User: I have a site with mixed demands. A binder here has to cover greasy strand residues (Leu31, Val41, Val43), satisfy a polar patch around Thr109, Thr111 and Gln133, answer the acids Glu45 and Glu113, and pair with the backbone of a strand running from Thr3 to Cys7. The target is a beta-hydroxyacyl-ACP dehydratase from Nitrospirota, and the binder is a 93-residue minibinder.
Target sequence: METEFICYNRKGLEAILPHRGAALRKIDGALYNSIAPRTMVGVKEIGIDDPDLEGHFPGAPTYPGYAQDEFACLIAAALIPNIDKNLKYEPHVVQKNVRYKKNVVPGDTLTAEVRLLGRKGRFYIFSAEIKNQRSEIVAEYEKIVGAV
Starting binder, my first baseline: GKKKKKDKKKLKKLKKEEPKAWREFHKALRKVLKELEGAEGVYVFTEDKDGEVTIDDKVDDPKISEEDLKKVAILQNRLYKLKKEIEKLEKEQ

A model of the two together, with the target as the first chain:
């Protein structure tokens, strides 16, 4: 049995995602491993000059929840082409259920694991977990629902 | 019984090992993604039944360390085996 690994940098993600510029900057790269065919892993380093830190907050930068959400959603979107080659339309997020467990600060590196739980009609249902470089959970998504 | 107590001890040990395995995988993946900055963008590699990892001929970039790619594959596979064993033991509790 042959196991396939697909490693994407941001340029590679442009080939499978419609996102560009600031939207795609929320992810640095991703890895698909066919041994876990419903799972995608993504990485994002939080630089001190990250635009999503602007004004949030002066003297105490914290990477906001909405940026963490988009990081996870980009990975979910990148996973779909690896498991459904015939999908013609990009799913859009219609529901999220998340808990933010730790602050994310400049210097942190985030790794997210996104898992497809199932498909129900036009809906794709995922779970996700974001950890920092110390293996601490910073955000946990019970559910992310995308619709086509 | 003796089996349930042995499984509970094994589960506790595996749960202590998982964060270390995860950090090793995370560090290896981050290194590879740094090597890939500015490169072609997609690297496909496969592992055959004998455990040999090969890089797809179609994606050839001399800046990319084959050893580093193989390390990511090895560490992720070890991490996922560990996670599966933990899930199995938790189900039996």
């Amino acid at each position: 049995m042959e196991t396939e690994f697909i490693c994407y940098n941001r340029k590679g993600l442009e080939a499978i995602l419609p996102h560009r510029g600031a939207a795609l900057r929320k992810i640095d790269g991703a890895l698909y491993n066919s041994i876990a065919p419903r799972t995608m892993v993504g990485v994002k380093e939080i630089g001190i000059d990250d635009p999503d830190l602007e004004g949030h907050f002066p003297g105490a930068p914290t990477y906001p929840g909405y940026a963490q959400d988009e990081f996870a959603c980009l990975i979910a979107a990148a996973l779909i082409p690896n498991i459904d080659k015939n999908l013609k339309y990009e799913p859009h997020v219609v529901q999220k259920n998340v808990r933010y467990k730790k602050n994310v600060v400049p210097g942190d590196t985030l790794t997210a694991e996104v898992r497809l739980l199932g498909r129900k009609g036009r809906f794709y249902i995922f779970s996700a977990e974001i950890k920092n470089q110390r293996s601490e959970i910073v955000a946990e998504y019970e559910k992310i629902v995308g619709a086509v | 019984g003796k089996k349930k107590k042995k499984d509970k001890k094994k589960l506790k040990k595996l749960k202590k090992e998982e964060p270390k395995a995860w950090r090793e995988f995370h560090k290896a993946l981050r290194k590879v993604l740094k090597e890939l900055e500015g490169a072609e963008g997609v690297y496909v590699f496969t592992e055959d039944k004998d455990g040999e990892v090969t890089i797809d001929d179609k994606v050839d970039d001399p800046k990319i360390s084959e050893e580093d790619l193989k390390k990511v594959a090895i560490l992720q596979n070890r991490l996922y085996k560990l996670k599966k064993e933990i899930e199995k033991l938790e189900k039996e509790q």

Advisor: On the binder, helix 1 covers the greasy strands and the polar patch, strand 1 pairs with the target strand, and helix 2 reaches Asn33 and Glu113. Nothing here was measured in a lab: the structures are computed, and each effect is called from a structure prediction model's own score for the interface. Whether any of these designs really binds is unknown.

User: Start with Phe25 to Tyr plus Glu47 to Gln. Phe25, on helix 1, lies against the target's Leu31 and Val41; Glu47, on strand 1, pairs with Thr3 through its backbone. Is it true, as my colleague thinks, that this variant should bind the target more poorly than the baseline? I would value your opinion.

Advisor: Yes, your colleague's view matches the prediction: binding is expected to be weaker, so the baseline stays. Gln47 keeps the backbone pairing with Thr3, while Tyr25 only grazes Leu31 and Val41. That looser greasy contact may be the cost, though the pair doesn't prove it.

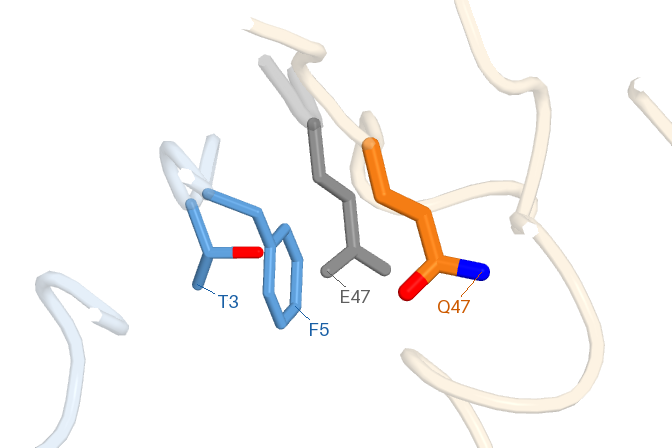
Glu47 to Gln beside the target's Thr3 and Phe5, with the old side chain gray, the new one orange and target residues blue. Dashes in these pictures mark polar contacts in a single prediction; the discussion ignores those that don't recur across predictions.

User: Next, Leu29 to Val, Leu36 to Met and Ala39 to Pro. Leu29 sits against Leu31 and Val43, Leu36 gives Asn9 a backbone hydrogen bond, and Ala39, in the loop, just brushes Asn9 and Lys11. Would this be a step backward for the binder?

Advisor: Yes, predicted binding worsens, and the baseline is unchanged. Val29 still meets Leu31 but loses Val43, plausibly because it is shorter. Met36 touches Cys7, Tyr8 and Asn9 but gives up its backbone hydrogen bond. Pro39 gains backbone bonds with Asn9 and Gly12, which evidently don't rescue the trio. Which substitution does the harm is unresolved.

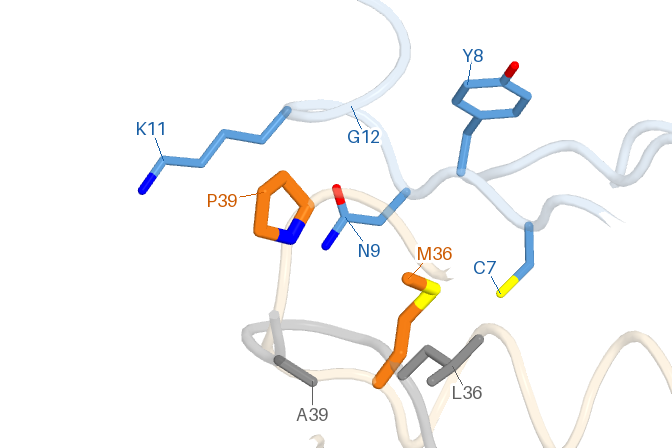
Ala39 to Pro and Leu36 to Met near the target's Cys7, Tyr8, Asn9, Lys11 and Gly12, with the old binder laid onto the new pose.

User: What about His26 to Gln with Glu47 to Gln? His26, on helix 1, hydrogen-bonds to Thr111 and touches Thr109 and Gln133. Glu47 has its backbone pairing with Thr3. Is this variant a weaker or stronger partner for the target?

Advisor: Stronger, it appears from the prediction, so both substitutions carry forward into a new baseline. Gln26 keeps the hydrogen bond to Thr111 and rests against it, but leaves Thr109 and Gln133; Gln47 pairs with Thr3 as before. The contact list is, if anything, shorter, so it doesn't explain the gain.

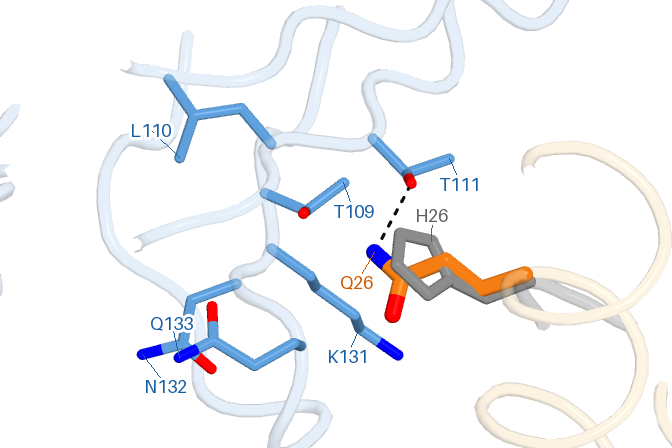
His26 to Gln among the target's Thr109, Leu110, Thr111, Lys131, Asn132 and Gln133.

User: On that baseline, take Ala39 to Gln, Val42 to Pro and Tyr43 to Leu. Ala39 grazes Asn9 and Lys11, Val42 covers Tyr8 and Gly12, and Tyr43 pairs with Cys7 through its backbone. If these went into the binder, would the complex with the target be more or less stable?

Advisor: More stable, according to the model, and all three are carried forward. Gln39 makes a backbone hydrogen bond to Asn9, Pro42 covers Ile6 as well as Tyr8 and Gly12, and Leu43 retains the Cys7 pairing. Pro42's added nonpolar contact may contribute, but the three arrive together, so none can take the credit.

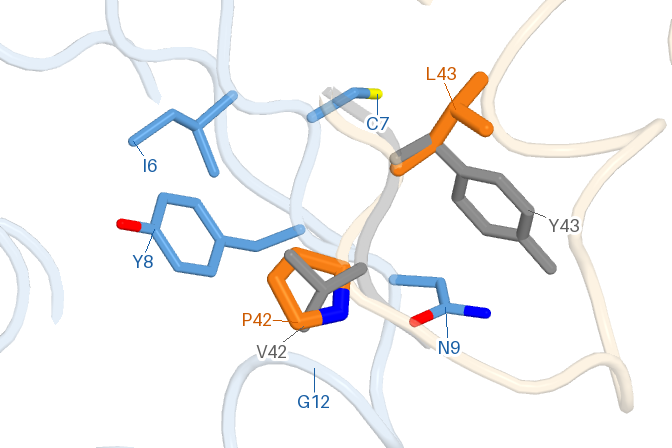
Val42 to Pro and Tyr43 to Leu against the target's Ile6, Cys7, Tyr8, Asn9 and Gly12.

User: Now Pro19 to Gln, Leu36 to Lys and Ala73 to Ser. Pro19 grazes Ser135, Leu36 lies on Cys7 and Asn9 and has a backbone hydrogen bond to Asn9, and Ala73, on helix 2, touches Phe5. Would you expect this to help the binder engage the target?

Advisor: No, it is predicted to hinder engagement, and the baseline holds. All three new residues keep the old contacts, so those don't explain the loss. One possibility is that Lys36 puts a charge where a greasy side chain sat, but the other two changes cloud that.

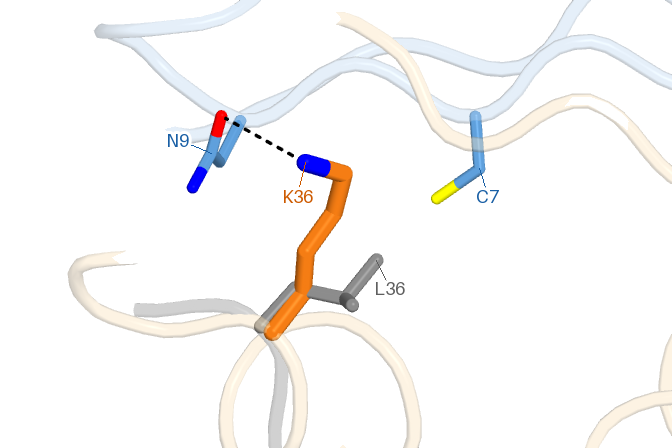
Leu36 to Lys beside the target's Cys7 and Asn9.

User: Consider Leu29 to Phe with Leu36 to Ile. Leu29 touches Leu31 and Val43; Leu36 is as you just described. Would ordering this pair give me a better binder than I have now?

Advisor: No, the prediction is an equivalent binder, so the baseline stays. Phe29 spreads over Cys7, Ala30, Leu31 and Val43, and Ile36 keeps both its contacts and its backbone bond. Meanwhile Leu33 loses Cys7, and backbone bonds from Gly38 and Glu40 disappear, which may offset the wider aromatic contact.

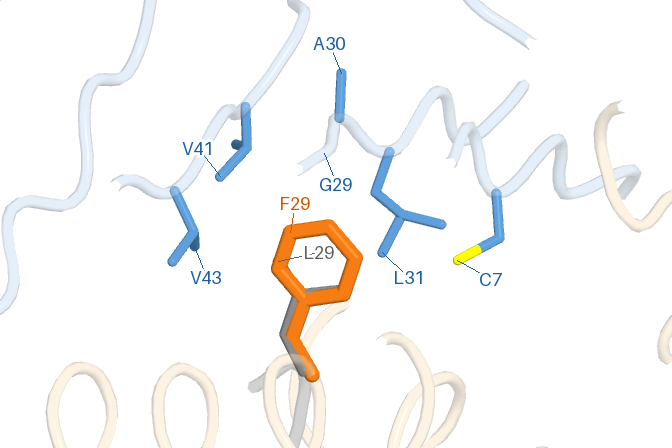
Leu29 to Phe among the target's Cys7, Gly29, Ala30, Leu31, Val41 and Val43.

User: Then Leu29 to Met plus Lys49 to Arg, where Lys49 is a loop residue grazing Met1. Is it true, as my colleague thinks, that this variant should bind more poorly than the baseline? I would value your opinion.

Advisor: No, predicted binding is comparable, and the baseline stands. Met29 touches Ala30, Leu31 and Val43, and Arg49 settles more firmly on Met1. Met is flexible and nonpolar like Leu, which probably lets it fill the same place.

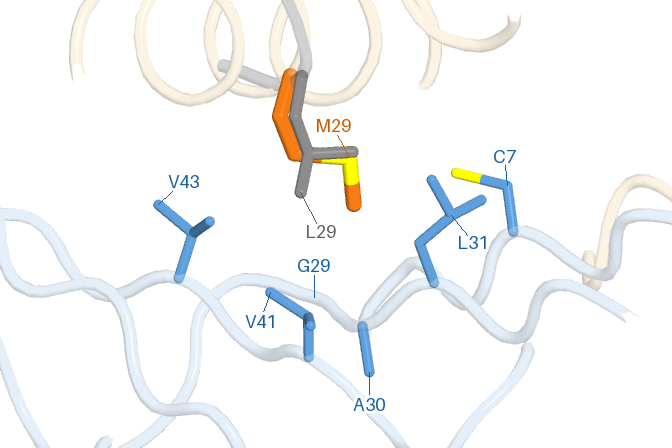
Leu29 to Met among the target's Cys7, Gly29, Ala30, Leu31, Val41 and Val43.

User: How about Glu18 to Arg, Leu36 to Ile and Tyr80 to Ile? Glu18 has no steady target contact, Leu36 meets Cys7 and Asn9, and Tyr80, on helix 2, covers Asn33, Ile35 and Ala36 and hydrogen-bonds to Glu113. Would that be a step backward?

Advisor: No, more like standing still in the prediction, with the baseline kept. Arg18 still finds no steady partner and Ile36 holds its contacts. Ile80 merely skims its three neighbors and cannot make the side-chain hydrogen bond to Glu113, so Tyr80's contacts seem to matter less than they look.

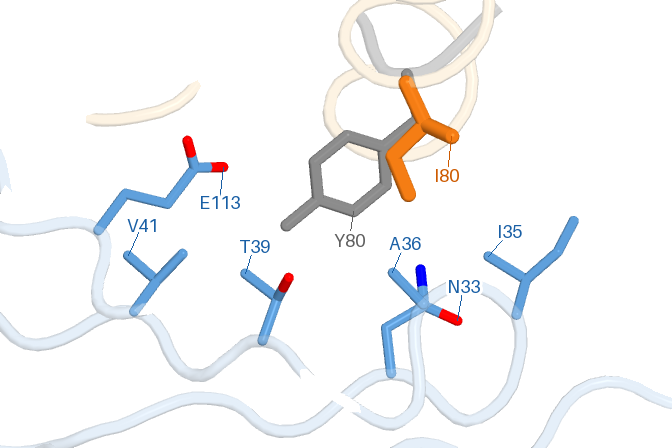
Tyr80 to Ile near the target's Asn33, Ile35, Ala36, Thr39, Val41 and Glu113.

User: Next is Arg30 to Asn with Leu43 to Phe. Arg30 forms a salt bridge with Glu45 and touches Thr109; Leu43 pairs with Cys7 through its backbone. Is this variant a weaker or stronger partner for the target?

Advisor: Apparently neither, as modelled, so nothing carries forward. Asn30 swaps the salt bridge for a hydrogen bond to Glu45 and reaches Val43 but not Thr109. Phe43 keeps the pairing and adds Asn9. The retained polar link to Glu45 may soften the loss of charge.

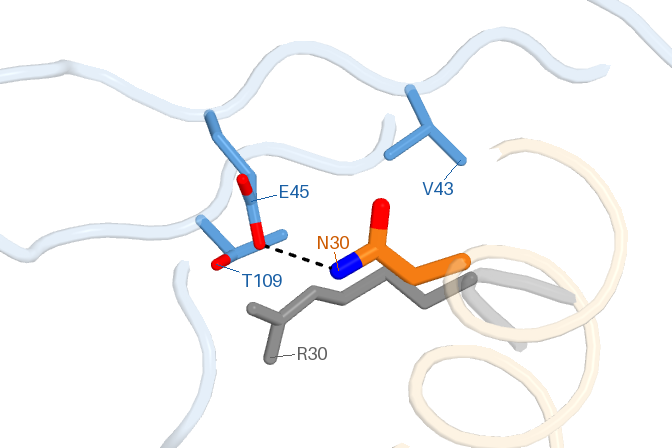
Arg30 to Asn beside the target's Val43, Glu45 and Thr109.

User: Try Glu18 to Arg, Thr46 to Ile and Arg78 to Lys. Thr46, on strand 1, touches Glu4; Glu18 and Arg78 have no steady contacts. If these went in, would the complex be more or less stable?

Advisor: About equally stable, the model suggests, and the baseline remains. Ile46 touches Glu2 as well as Glu4, while positions 18 and 78 stay idle. On helix 2, Tyr80 and Lys83 both lose their links to Glu113, yet the predicted outcome hardly moves.

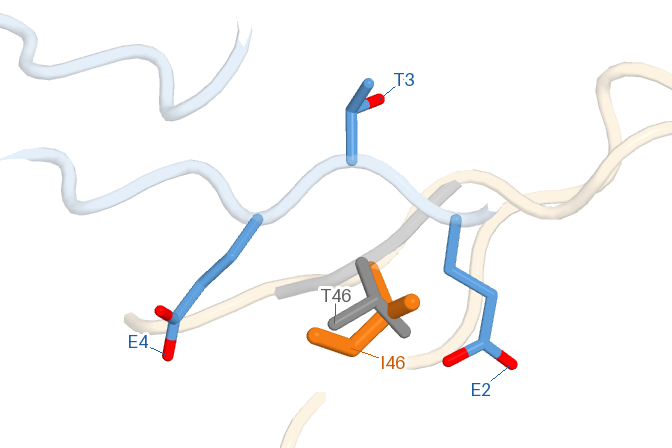
Thr46 to Ile alongside the target's Glu2, Thr3 and Glu4.

User: Now Gln26 to Arg with Arg30 to Lys. Gln26 hydrogen-bonds to Thr111, and Arg30 has its salt bridge with Glu45. Would you expect this to help the binder engage the target?

Advisor: No, engagement seems unaffected in the prediction, so the baseline stays. Arg26 reaches Thr109, Thr111 and Gln133, with hydrogen bonds to Ser135 and to the backbone of Asn132 and Gln133. Lys30 keeps the salt bridge and hydrogen-bonds to Thr109. However, Trp22 leaves Thr111 and Ser135, a possible offset.

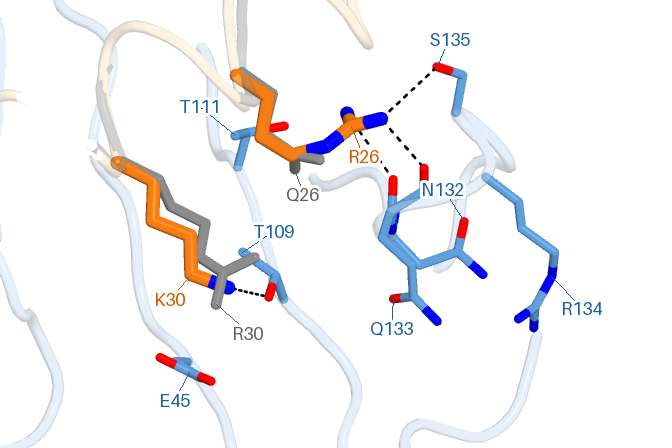
Gln26 to Arg and Arg30 to Lys near the target's Glu45, Thr109, Thr111, Asn132, Gln133, Arg134 and Ser135.

User: What about Gln26 to Met and Ala73 to Lys? Gln26 has that hydrogen bond to Thr111, and Ala73 rests on Phe5. Would ordering this pair give me a better binder than I have now?

Advisor: No, a much worse binder is predicted, and the baseline is kept. Met26 touches Thr111 and Gln133 but has lost the hydrogen bond, while Lys73 gains one to Thr3 and stays by Phe5. A nonpolar side chain in a polar patch is a reasonable suspect, but Lys73 could share the blame.

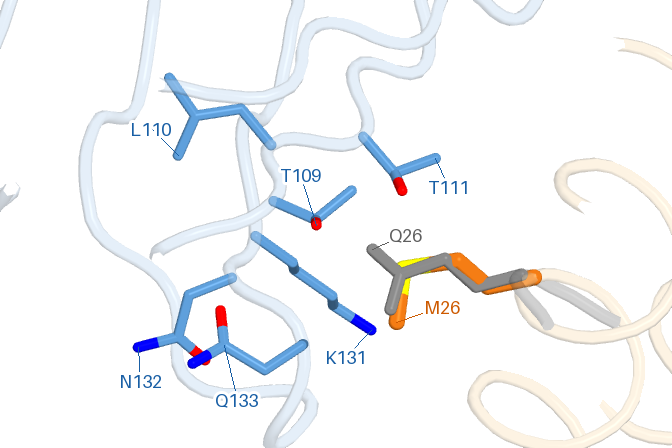
Gln26 to Met among the target's Thr109, Leu110, Thr111, Lys131, Asn132 and Gln133.

User: Then Gly38 to Tyr with Lys83 to His. Gly38, in the loop, gives Lys11 a backbone hydrogen bond, and Lys83, on helix 2, has a salt bridge with Glu113. Is it true, as my colleague thinks, that this variant should bind more poorly than the baseline? I would value your opinion.

Advisor: No, binding is predicted to be comparable, with the baseline unchanged. Neither Tyr38 nor His83 holds a steady target contact. Elsewhere, Glu18 picks up a salt bridge with Lys131, which might compensate in part.

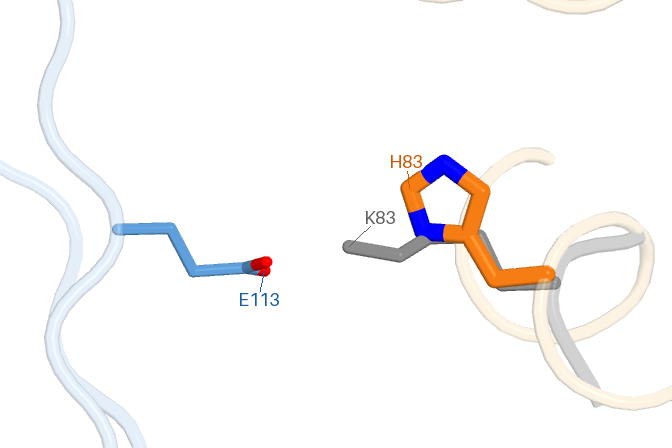
Lys83 to His beside the target's Glu113.

User: Consider Leu33 to Trp and Tyr80 to Thr. Leu33 nestles against Cys7, Gly29 and Val43; Tyr80 covers Asn33, Ile35 and Ala36 and hydrogen-bonds to Glu113. Would this be a step backward?

Advisor: Yes, predicted binding worsens by a large margin, so the baseline stays. Trp33 gives up all three old neighbors for Asp28, hydrogen-bonding to its backbone, and Thr80 has no steady contact. Trp is probably too bulky for Leu33's place, though Thr80 may add to the damage.

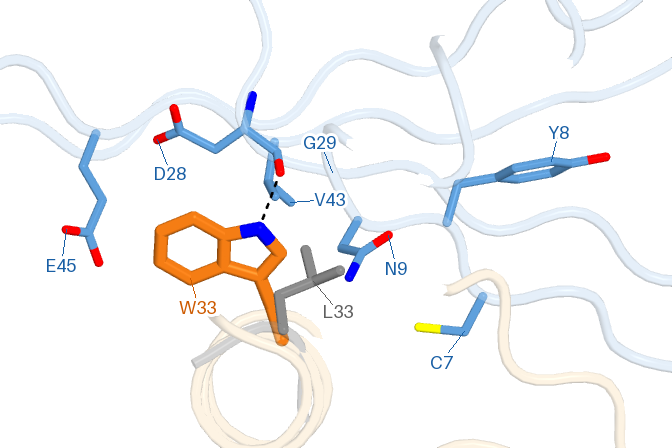
Leu33 to Trp near the target's Cys7, Tyr8, Asn9, Asp28, Gly29, Val43 and Glu45.

User: Now Phe25 to Tyr with Tyr80 to Ile. Phe25 lies on Leu31 and Val41, and Tyr80 has the contacts I just gave. Is this variant a weaker or stronger partner?

Advisor: Apparently neither, by the prediction, and the baseline is retained. Tyr25 holds on to Leu31 and Val41 this time, while Ile80 only skims Asn33, Ile35 and Ala36. Tyr is still aromatic, which may be why it can stand in for Phe here.

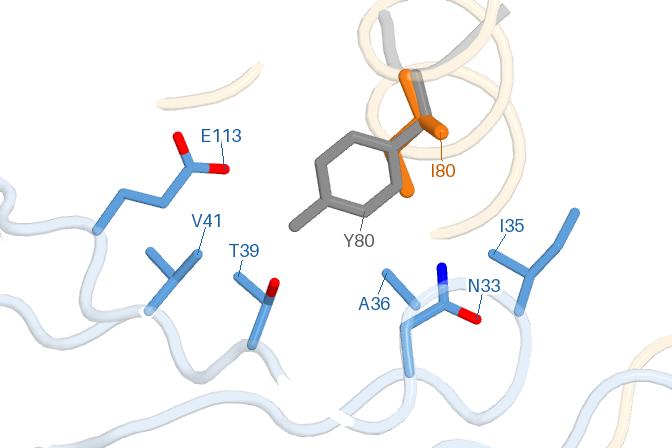
Tyr80 to Ile near the target's Asn33, Ile35, Ala36, Thr39, Val41 and Glu113.

User: And Leu43 to Phe with Phe45 to Tyr? Both pair through their backbones, Leu43 with Cys7 and Phe45 with Phe5, and Phe45 also touches Phe5 directly. Would the complex be more or less stable?

Advisor: Less stable, the model says, and the baseline stays. Both residues keep their pairings, and Tyr45 still touches Phe5. Around them, Leu33 loses Cys7, Leu36 loses Asn9, and Glu40 loses its backbone bond to Asn9. Those losses fit the decline, but don't show which substitution causes it.

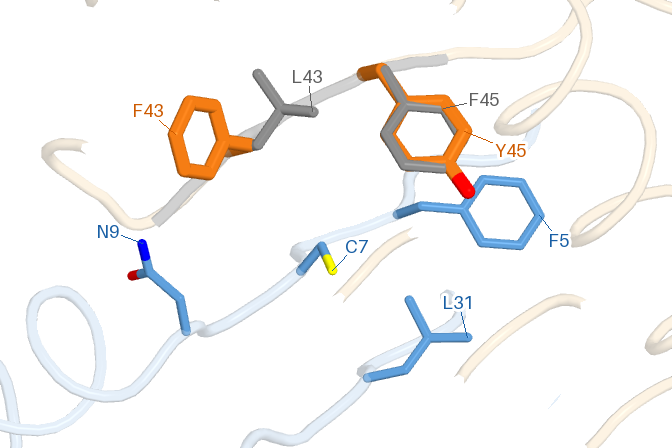
Phe45 to Tyr and Leu43 to Phe by the target's Phe5, Cys7, Asn9 and Leu31.

User: So which design comes out on top, and what sets it apart from the start?

Advisor: The one holding His26 to Gln, Glu47 to Gln, Ala39 to Gln, Val42 to Pro and Tyr43 to Leu. It is predicted to be far better than the starting binder, with a confidently modelled interface.
Best design: GKKKKKDKKKLKKLKKEEPKAWREFQKALRKVLKELEGQEGPLVFTQDKDGEVTIDDKVDDPKISEEDLKKVAILQNRLYKLKKEIEKLEKEQ

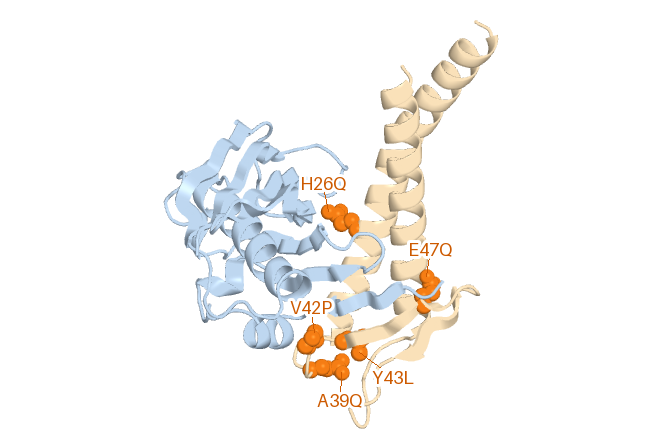
The whole complex, target pale blue and binder pale orange, with side chains that differ from the start as orange spheres.

User: What does this target want from a binder, then?

Advisor: The predictions favor a greasy helix 1 face against Leu31, Val41 and Val43. Phe suits position 25, with Tyr a less certain stand-in. Position 29 accepts Leu, Met or Phe; Val appears only in a losing trio. Keep Leu at 33, since Trp features in a heavy loss, and Leu or Ile at 36, where Met and Lys both come with losses.

Position 26 faces the polar patch and favors Gln or Arg; avoid Met, with the caveat that it was tried alongside Lys73. At 30, Arg, Lys or Asn can each answer Glu45. Strand 1 should keep its backbone pairing with Thr3, Phe5 and Cys7, with Pro42 and Leu43 as the favored neighbors and Phe kept at 45, though its change to Tyr was never isolated.

Helix 2 is more forgiving: Ile replaces Tyr80 without a predicted loss in two pairings, and the Lys83 salt bridge looks dispensable. Above all, don't trade a snug greasy contact or the Thr111 hydrogen bond for sheer bulk or a longer contact list.